Q: The target is thioredoxin: MKFEQPDDIQLDGLAERLDGLEETWGNALEKNLIEMNLDPNLKHSVIFIDNLETRVFCCEECDHWRRVEIRVYNEIADRKMCEDCDENY

The starting nanobody, numbered sequentially like the target, is: QVQLVESGGGLVQAGDSLRLSCAASGLTFSITRMGWFRQAPGREREFVASIFWDGFTSYGTDSVKGRFAISRDNAKNTMYLQMNSLKPEDTAVYYCAAAVKLPTGVYDEYWGQGTQVTVSS

Folding the sequences together gives this model.
């Protein structure tokens, strides 16, 4: 299965739209891909996921989209999360 | 060429556990990310989980959080999906996918043929 990948400008724009949202991974991606006139099936591309997650991630603790720069490893939970959630441990 | 082979599927009862494996083989490659997807008959394919080479994980649906856990063994180029507390709603064909960098600079994704998981009530 092959997908036409967004360029860096499109990925940066998508990350800006996602940053701060409180939505599930699938819903957030589908809505915003469609609004940017990108293929919503990109959410099924591991290359796309790889490229997007150099910019933003969906924090599993709070279900908010955050910039990767605030992603930290939490030893108590044994997983990565955003800095705000990490401070609650 | 890179080949992905899923294993570990089967028929189980609700509440049971299964562990799926996805092994990557072939000549000279580097895997940045691997992921699990599933598709039930008549339904759209659904993202389940992915794992980056450094161990960072992402999960696609709230219904699997806390019950499914993805992991990988980079030495074996193998990814696992531990599925606990299985429900009939988890019945699907589970596919693995991998983002692969070849020495030529080609960056492409590969898919397995899928493994059936059936959960009876």
């Amino acid at each position: 299965m092959k997908f036409e990948q967004p360029d860096d400008i499109q990925l940066d724009g998508l990350a800006e739209r996602l940053d701060g949202l409180e939505e599930t991974w699938g819903n957030a991606l589908e809505k915003n891909l469609i609004e940017m006139n990108l293929d919503p099936n990109l959410k099924h591309s591991v290359i796309f996921i790889d490229n997007l997650e150099t910019r933003v991630f969906c924090c599993e603790e709070c279900d908010h989209w955050r910039r990767v720069e605030i992603r930290v490893y939490n030893e108590i939970a044994d997983r990565k999360m955003c800095e705000d959630c990490d401070e609650n441990y | 060429q890179v080949q992905l082979v899923e294993s570990g599927g089967g028929l189980v009862q609700a509440g049971d556990s299964l562990r799926l494996s996805c092994a990557a083989s072939g000549l000279t490659f580097s895997i940045t990310r691997m992921g699990w997807f599933r598709q039930a008959p008549g339904r759209e394919r659904e993202f389940v989980a992915s794992i980056f080479w450094d161990g960072f994980t992402s999960y696609g649906t709230d219904s699997v959080k806390g019950r499914f856990a993805i992991s990988r063994d980079n030495a074996k180029n193998t990814m696992y999906l531990q599925m606990n507390s299985l429900k009939p709603e988890d019945t699907a064909v589970y596919y693995c996918a991998a983002a692969v960098k070849l020495p030529t600079g080609v960056y492409d994704e590969y898919w397995g043929q899928g493994t059936q998981v059936t959960v009876s009530s």

A: All structures and binding outcomes here are computer predictions, not measurements.

Q: The first step is F56W+Y59F+A98V. Binder F56 rests against target F57, R71 and K80, Y59 meets target E60, and A98 grazes target V46. Is the variant predicted to bind more strongly than the start?

A: No, more weakly. It has no reliable pose, so contacts cannot explain why.

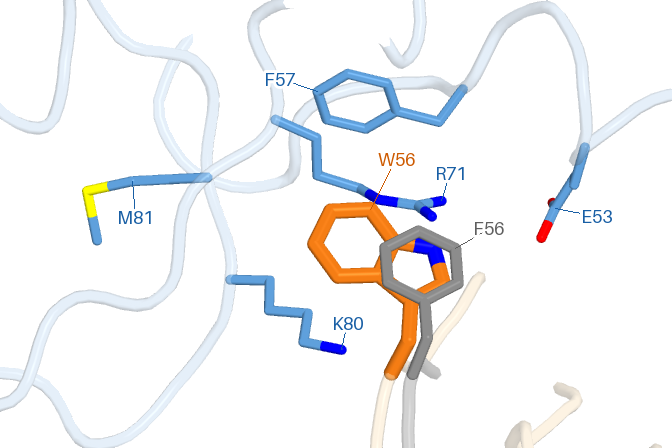
F56W near target F57, R71 and K80, with the old side chain gray, the new one orange and target residues blue. Here and below, any dashes link polar atoms that lie close in one sampled model; some don't hold up in repeat predictions, and the text doesn't count them.

Q: In CDR2, T57 grazes target E60, Y59 lies against it, and S58 hydrogen-bonds to target E53. Would you keep T57S+S58M+Y59I or drop it?

A: Drop it; predicted binding suffers. The pose is uncertain, though losing serine's hydroxyl may contribute.

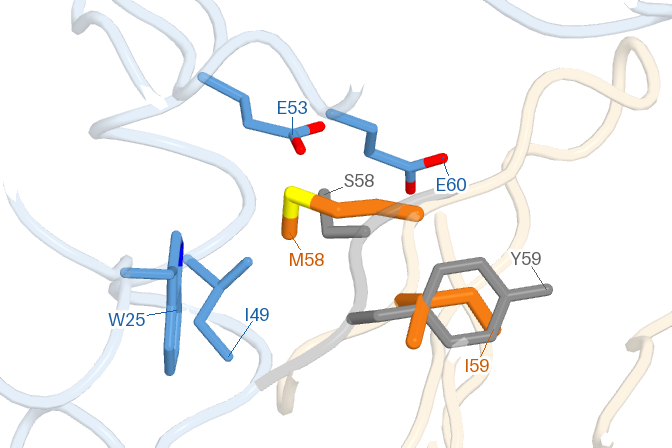
S58M and Y59I near target W25, E53 and E60.

Q: S50 skims target I49, F56 covers target F57, R71 and K80, and Y107 touches target I47 and hydrogen-bonds to D50. Does S50R+F56P+Y107F leave binding unchanged?

A: No, predicted binding falls sharply, with no dependable pose. Crowding at 50, a constrained CDR2 or the missing tyrosine hydroxyl could each matter.

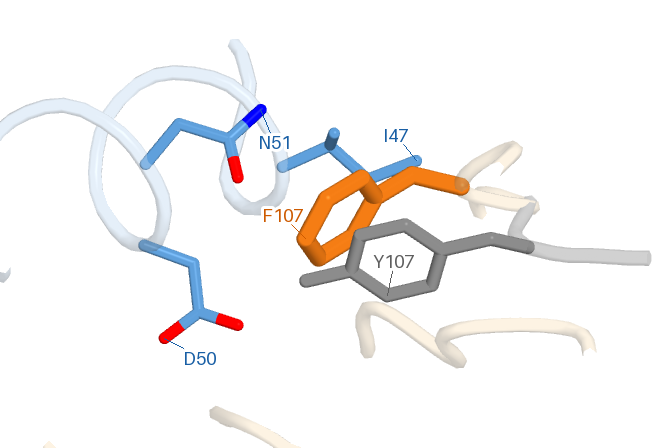
Y107F overlaid on the earlier pose, near target I47, D50 and N51.

Q: D54 forms a salt bridge with target K80. A99 and E109 contact target V46 and I47, and E109 hydrogen-bonds to target S45 and the V46 backbone. Is D54Q+A99V+E109L likely to reinforce the interaction?

A: No, it is predicted to undermine it badly. The placement is unclear, but the new side chains cannot reproduce all those polar links.

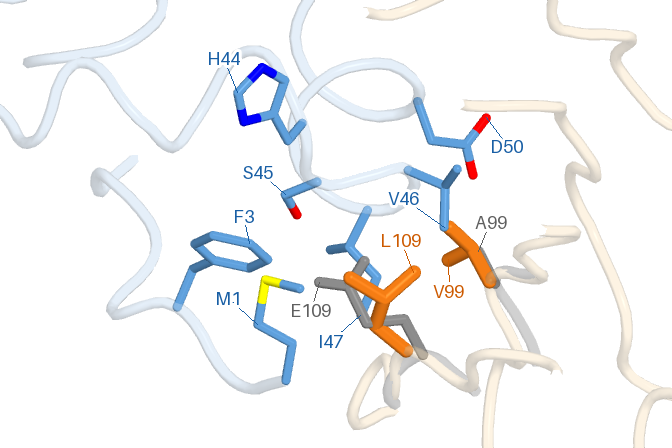
E109L and A99V overlaid on the earlier pose, near target S45, V46 and I47.

Q: T57S+S58W+Y107N changes the binder residues that graze target E60 and hydrogen-bond to E53 and D50, respectively. Does affinity stay intact?

A: No, computed affinity drops, so the start remains the best design so far. Without a trustworthy pose, the cause stays open.

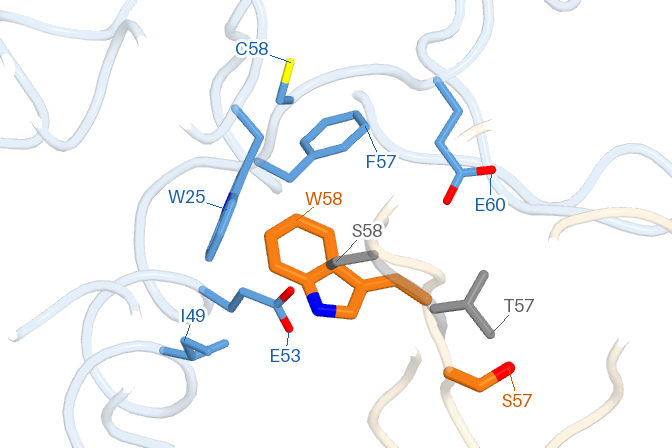
S58W and T57S near target W25, E53 and E60.

Q: F52 lies against target D50, and F56 against target F57, R71 and K80. Does F52S+F56W improve binding?

A: Yes, predicted binding improves greatly, and both mutations carry forward. S52 has no steady target contact, while W56 rests on target R71 and K80. A broad indole may suit those long cationic side chains, and removing a greasy ring may relieve the charged D50, but the two effects are not separated.

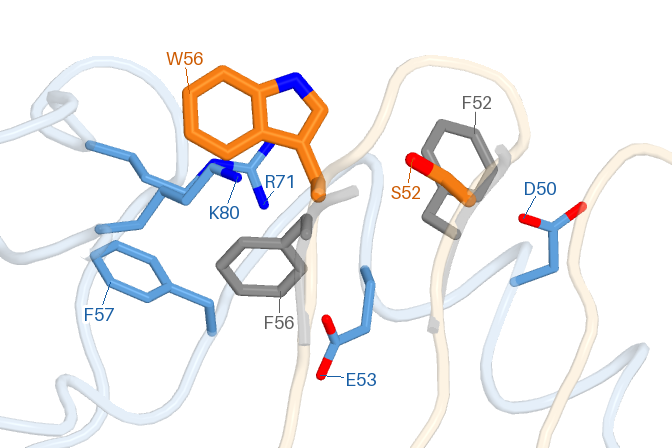
F56W and F52S near target D50, R71 and K80.

Q: W56R+Y107G replaces that tryptophan and the tyrosine contacting target I47, D50 and N51. Is this a stronger binder than the best design so far?

A: No, it is predicted to be far weaker. R56 hydrogen-bonds to the target's E53 backbone but puts positive charge beside R71, and G107 hardly reaches target I47. Repulsion and the loss of two rings probably outweigh the gains.

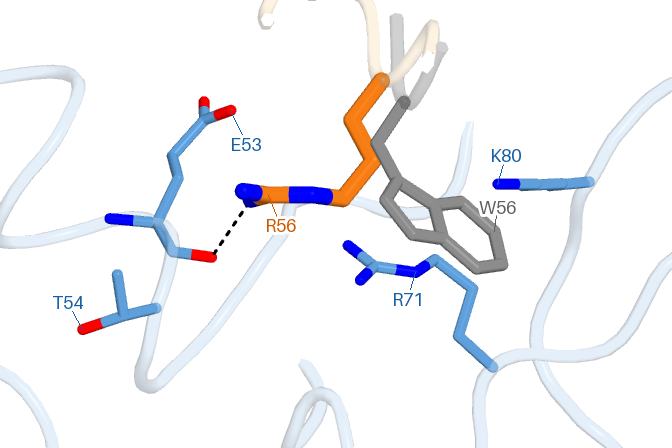
W56R near target E53, R71 and K80.

Q: The G55 backbone hydrogen-bonds to target K80, and A97 touches target V46. Would you keep G55F+A97Q?

A: Drop it; modelled binding suffers. Q97 hydrogen-bonds to the target backbone at H44 and V46, but F55 makes no lasting contact, and the K80 bond passes to binder D54. The loop may need glycine's flexibility, or glutamine may be costly to bury.

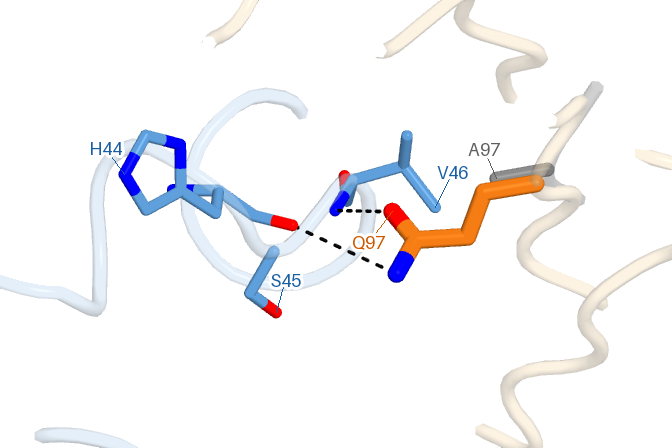
A97Q near target H44, S45 and V46.

Q: G35 has no steady contact, Y59 meets target E60, and D108 pairs with target K2. Does G35L+Y59F+D108E leave binding unchanged?

A: No, predicted binding rises greatly, and all three join the best design so far. L35 nestles against target V46 and I49, F59 still meets E60, and E108 gives up the salt bridge. W56 also reaches target F57 and M81. Leucine filling a hydrophobic gap is a plausible reason, though it is not tested alone.

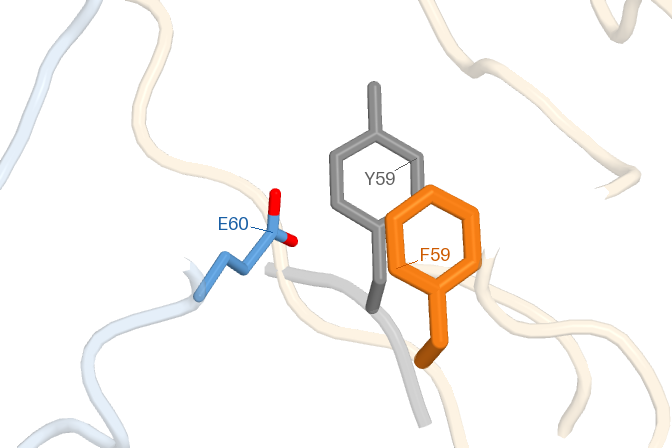
Y59F beside target E60.

Q: S50 lightly brushes target I49 and E53, and F59 leans on target E60. Is S50A+F59R likely to reinforce the interaction?

A: No, the predicted interaction is much weaker. A50 loses contact, while R59 forms salt bridges with target E60 and D63. Those bridges may not repay the loss of a ring and a hydroxyl, but the contacts alone do not explain the drop.

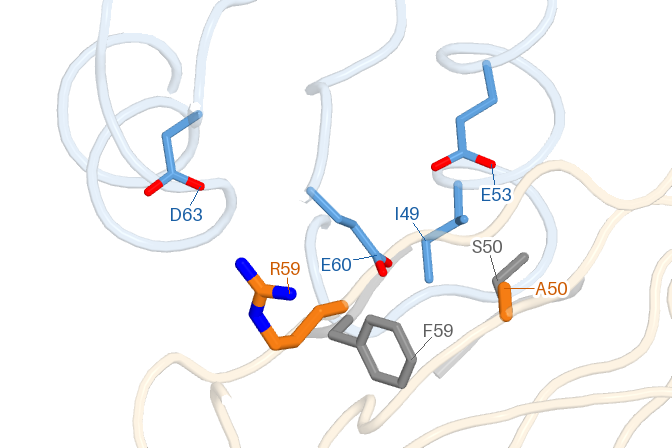
F59R and S50A near target I49, E53, E60 and D63.

Q: T57 now hydrogen-bonds to target E60, and A99 touches target D50. Does T57P+A99S leave affinity intact?

A: Yes, expected affinity is about the same, and the pair is not adopted. S99 hydrogen-bonds to target D50 and S50 to target E53, while P57 and Y107 lose bonds to E60 and D50. The trades seem to cancel.

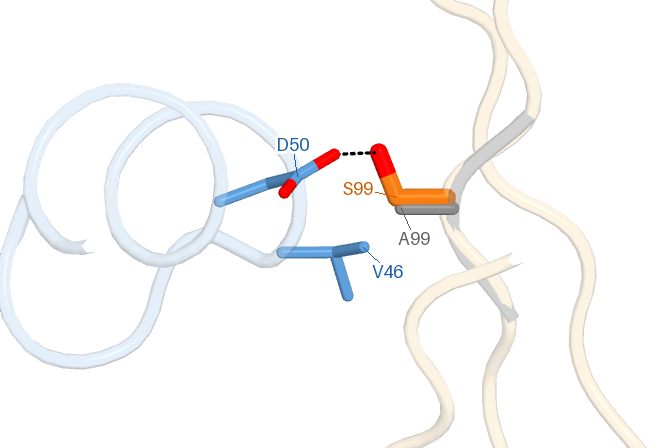
A99S near target V46 and D50.

Q: W56 spans target F57, R71, V72, K80 and M81, and A99 still adjoins target D50. Does W56K+A99V improve binding?

A: No, predicted binding is far worse, and no convincing pose emerges. Lysine would swap a broad ring for positive charge near two cationic target residues, and valine may crowd position 99.

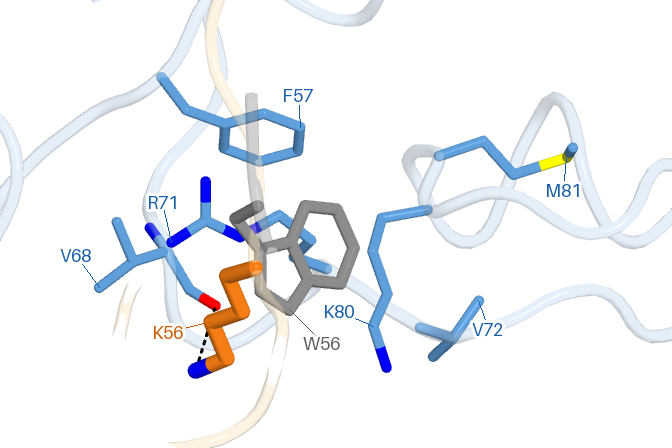
W56K near target F57, R71, K80 and M81.

Q: R33 in CDR1 forms salt bridges with target D50 and E53, and A97 now only skims target V46. Is R33K+A97N a stronger binder?

A: No, it is modelled as far weaker. K33 keeps both bridges and N97 still skims V46, so those contacts explain little. Arginine's broader hydrogen-bonding head may matter, or a polar residue may sit poorly at 97.

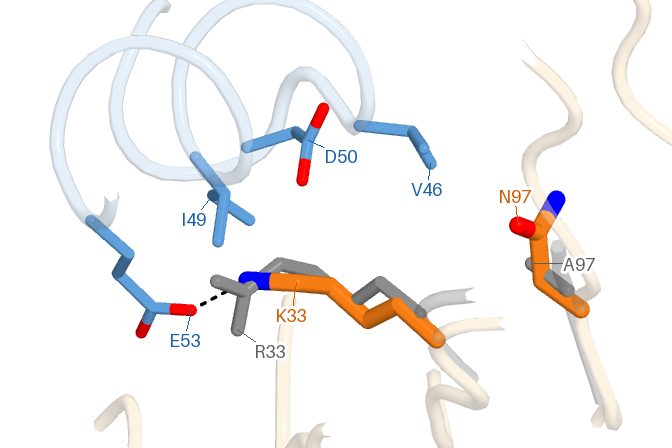
R33K and A97N near target V46, D50 and E53.

Q: L35 contacts target V46 and I49, and A99 contacts target D50. Would you keep L35V+A99N or drop it?

A: Drop it; predicted binding suffers heavily. V35 no longer reaches I49. N99 touches target I47 and hydrogen-bonds to D50, while Y107 loses its hold on both. The shorter valine probably leaves a gap, and asparagine may displace the tyrosine.

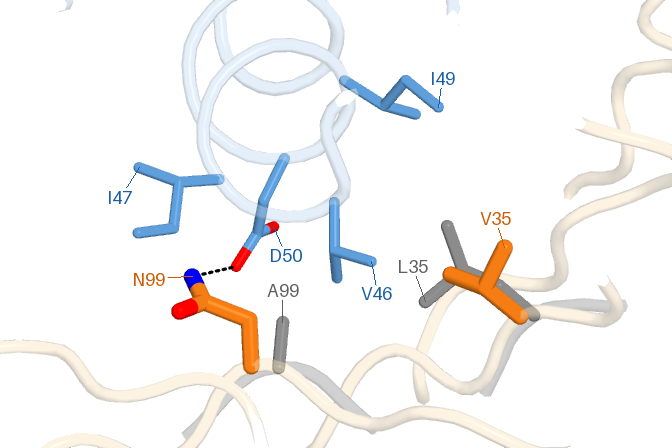
A99N and L35V near target V46, I47, I49 and D50.

Q: T57 hydrogen-bonds to target E60, while S58 touches target W25 and bonds to E53. Does T57E+S58Q leave binding unchanged?

A: No, computed binding goes down. Q58 bonds to the target's C58 backbone instead, E57 loses the E60 bond, and W56 slips off target F57 and M81. Longer side chains may shift CDR2, and glutamate may be unwelcome near E60.

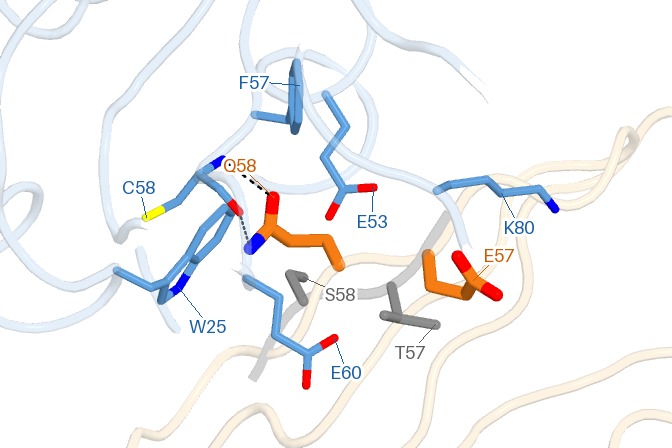
S58Q and T57E near target W25, E53, C58 and E60.

Q: R33Y+L35T+S58H alters the residues bridging target D50 and E53, covering V46 and I49, and bonding to E53, respectively. Is the interaction likely to be reinforced?

A: No, it is expected to be severely undermined. No pose is reliable, but tyrosine cannot supply the charge for those salt bridges, which may contribute.

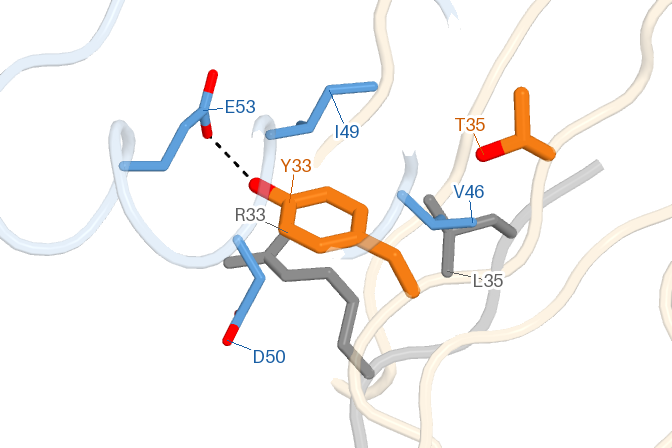
R33Y and L35T near target V46, I49, D50 and E53.

Q: L35 covers target V46 and I49, S58 bonds to target E53, and F59 meets target E60. Does L35T+S58D+F59L preserve affinity?

A: No, predicted affinity drops steeply. T35 and L59 make only glancing contacts, and D58 puts negative charge beside target E53, although it bonds to the C58 backbone. Looser packing and repulsion probably combine.

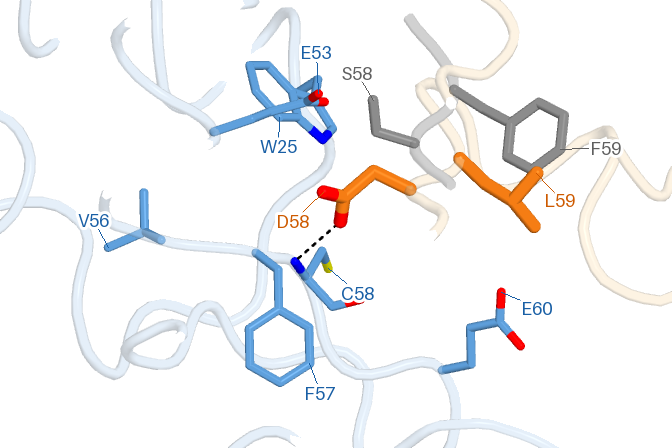
S58D and F59L near target W25, E53, C58 and E60.

Q: Which design is best overall?

A: The one carrying G35L+F52S+F56W+Y59F+D108E, predicted to bind far better than the start and with a confidently modelled interface: QVQLVESGGGLVQAGDSLRLSCAASGLTFSITRMLWFRQAPGREREFVASISWDGWTSFGTDSVKGRFAISRDNAKNTMYLQMNSLKPEDTAVYYCAAAVKLPTGVYEEYWGQGTQVTVSS

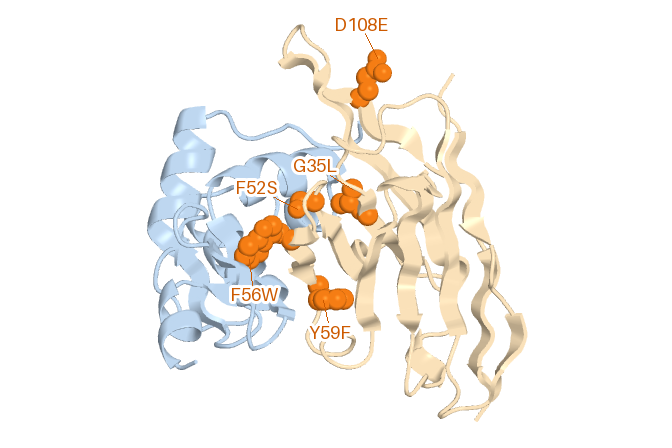
The final complex, with the target pale blue, the binder pale orange and the mutated side chains as orange spheres.

Q: What does this target want from a binder?

A: The predictions favor hydrophobic cover for target V46 and I49, supplied by binder L35 with framework F37, F47 and W111. Acidic target D50 and E53 suit arginine at 33, supported by hydroxyls from Y107 and S58. The target patch around R71 and K80 suits tryptophan at 56, while target E60 takes a hydrogen bond from T57 and an aromatic ring at 59. The favored design also keeps binder positions 52, 55, 97 and 99 small.

They disfavor positive charge at 56, acidic or bulky residues at 58, and shortening leucine 35. Extra salt bridges or hydrogen bonds do not guarantee better predicted binding. Because every step combines mutations, these preferences for single positions remain inferences.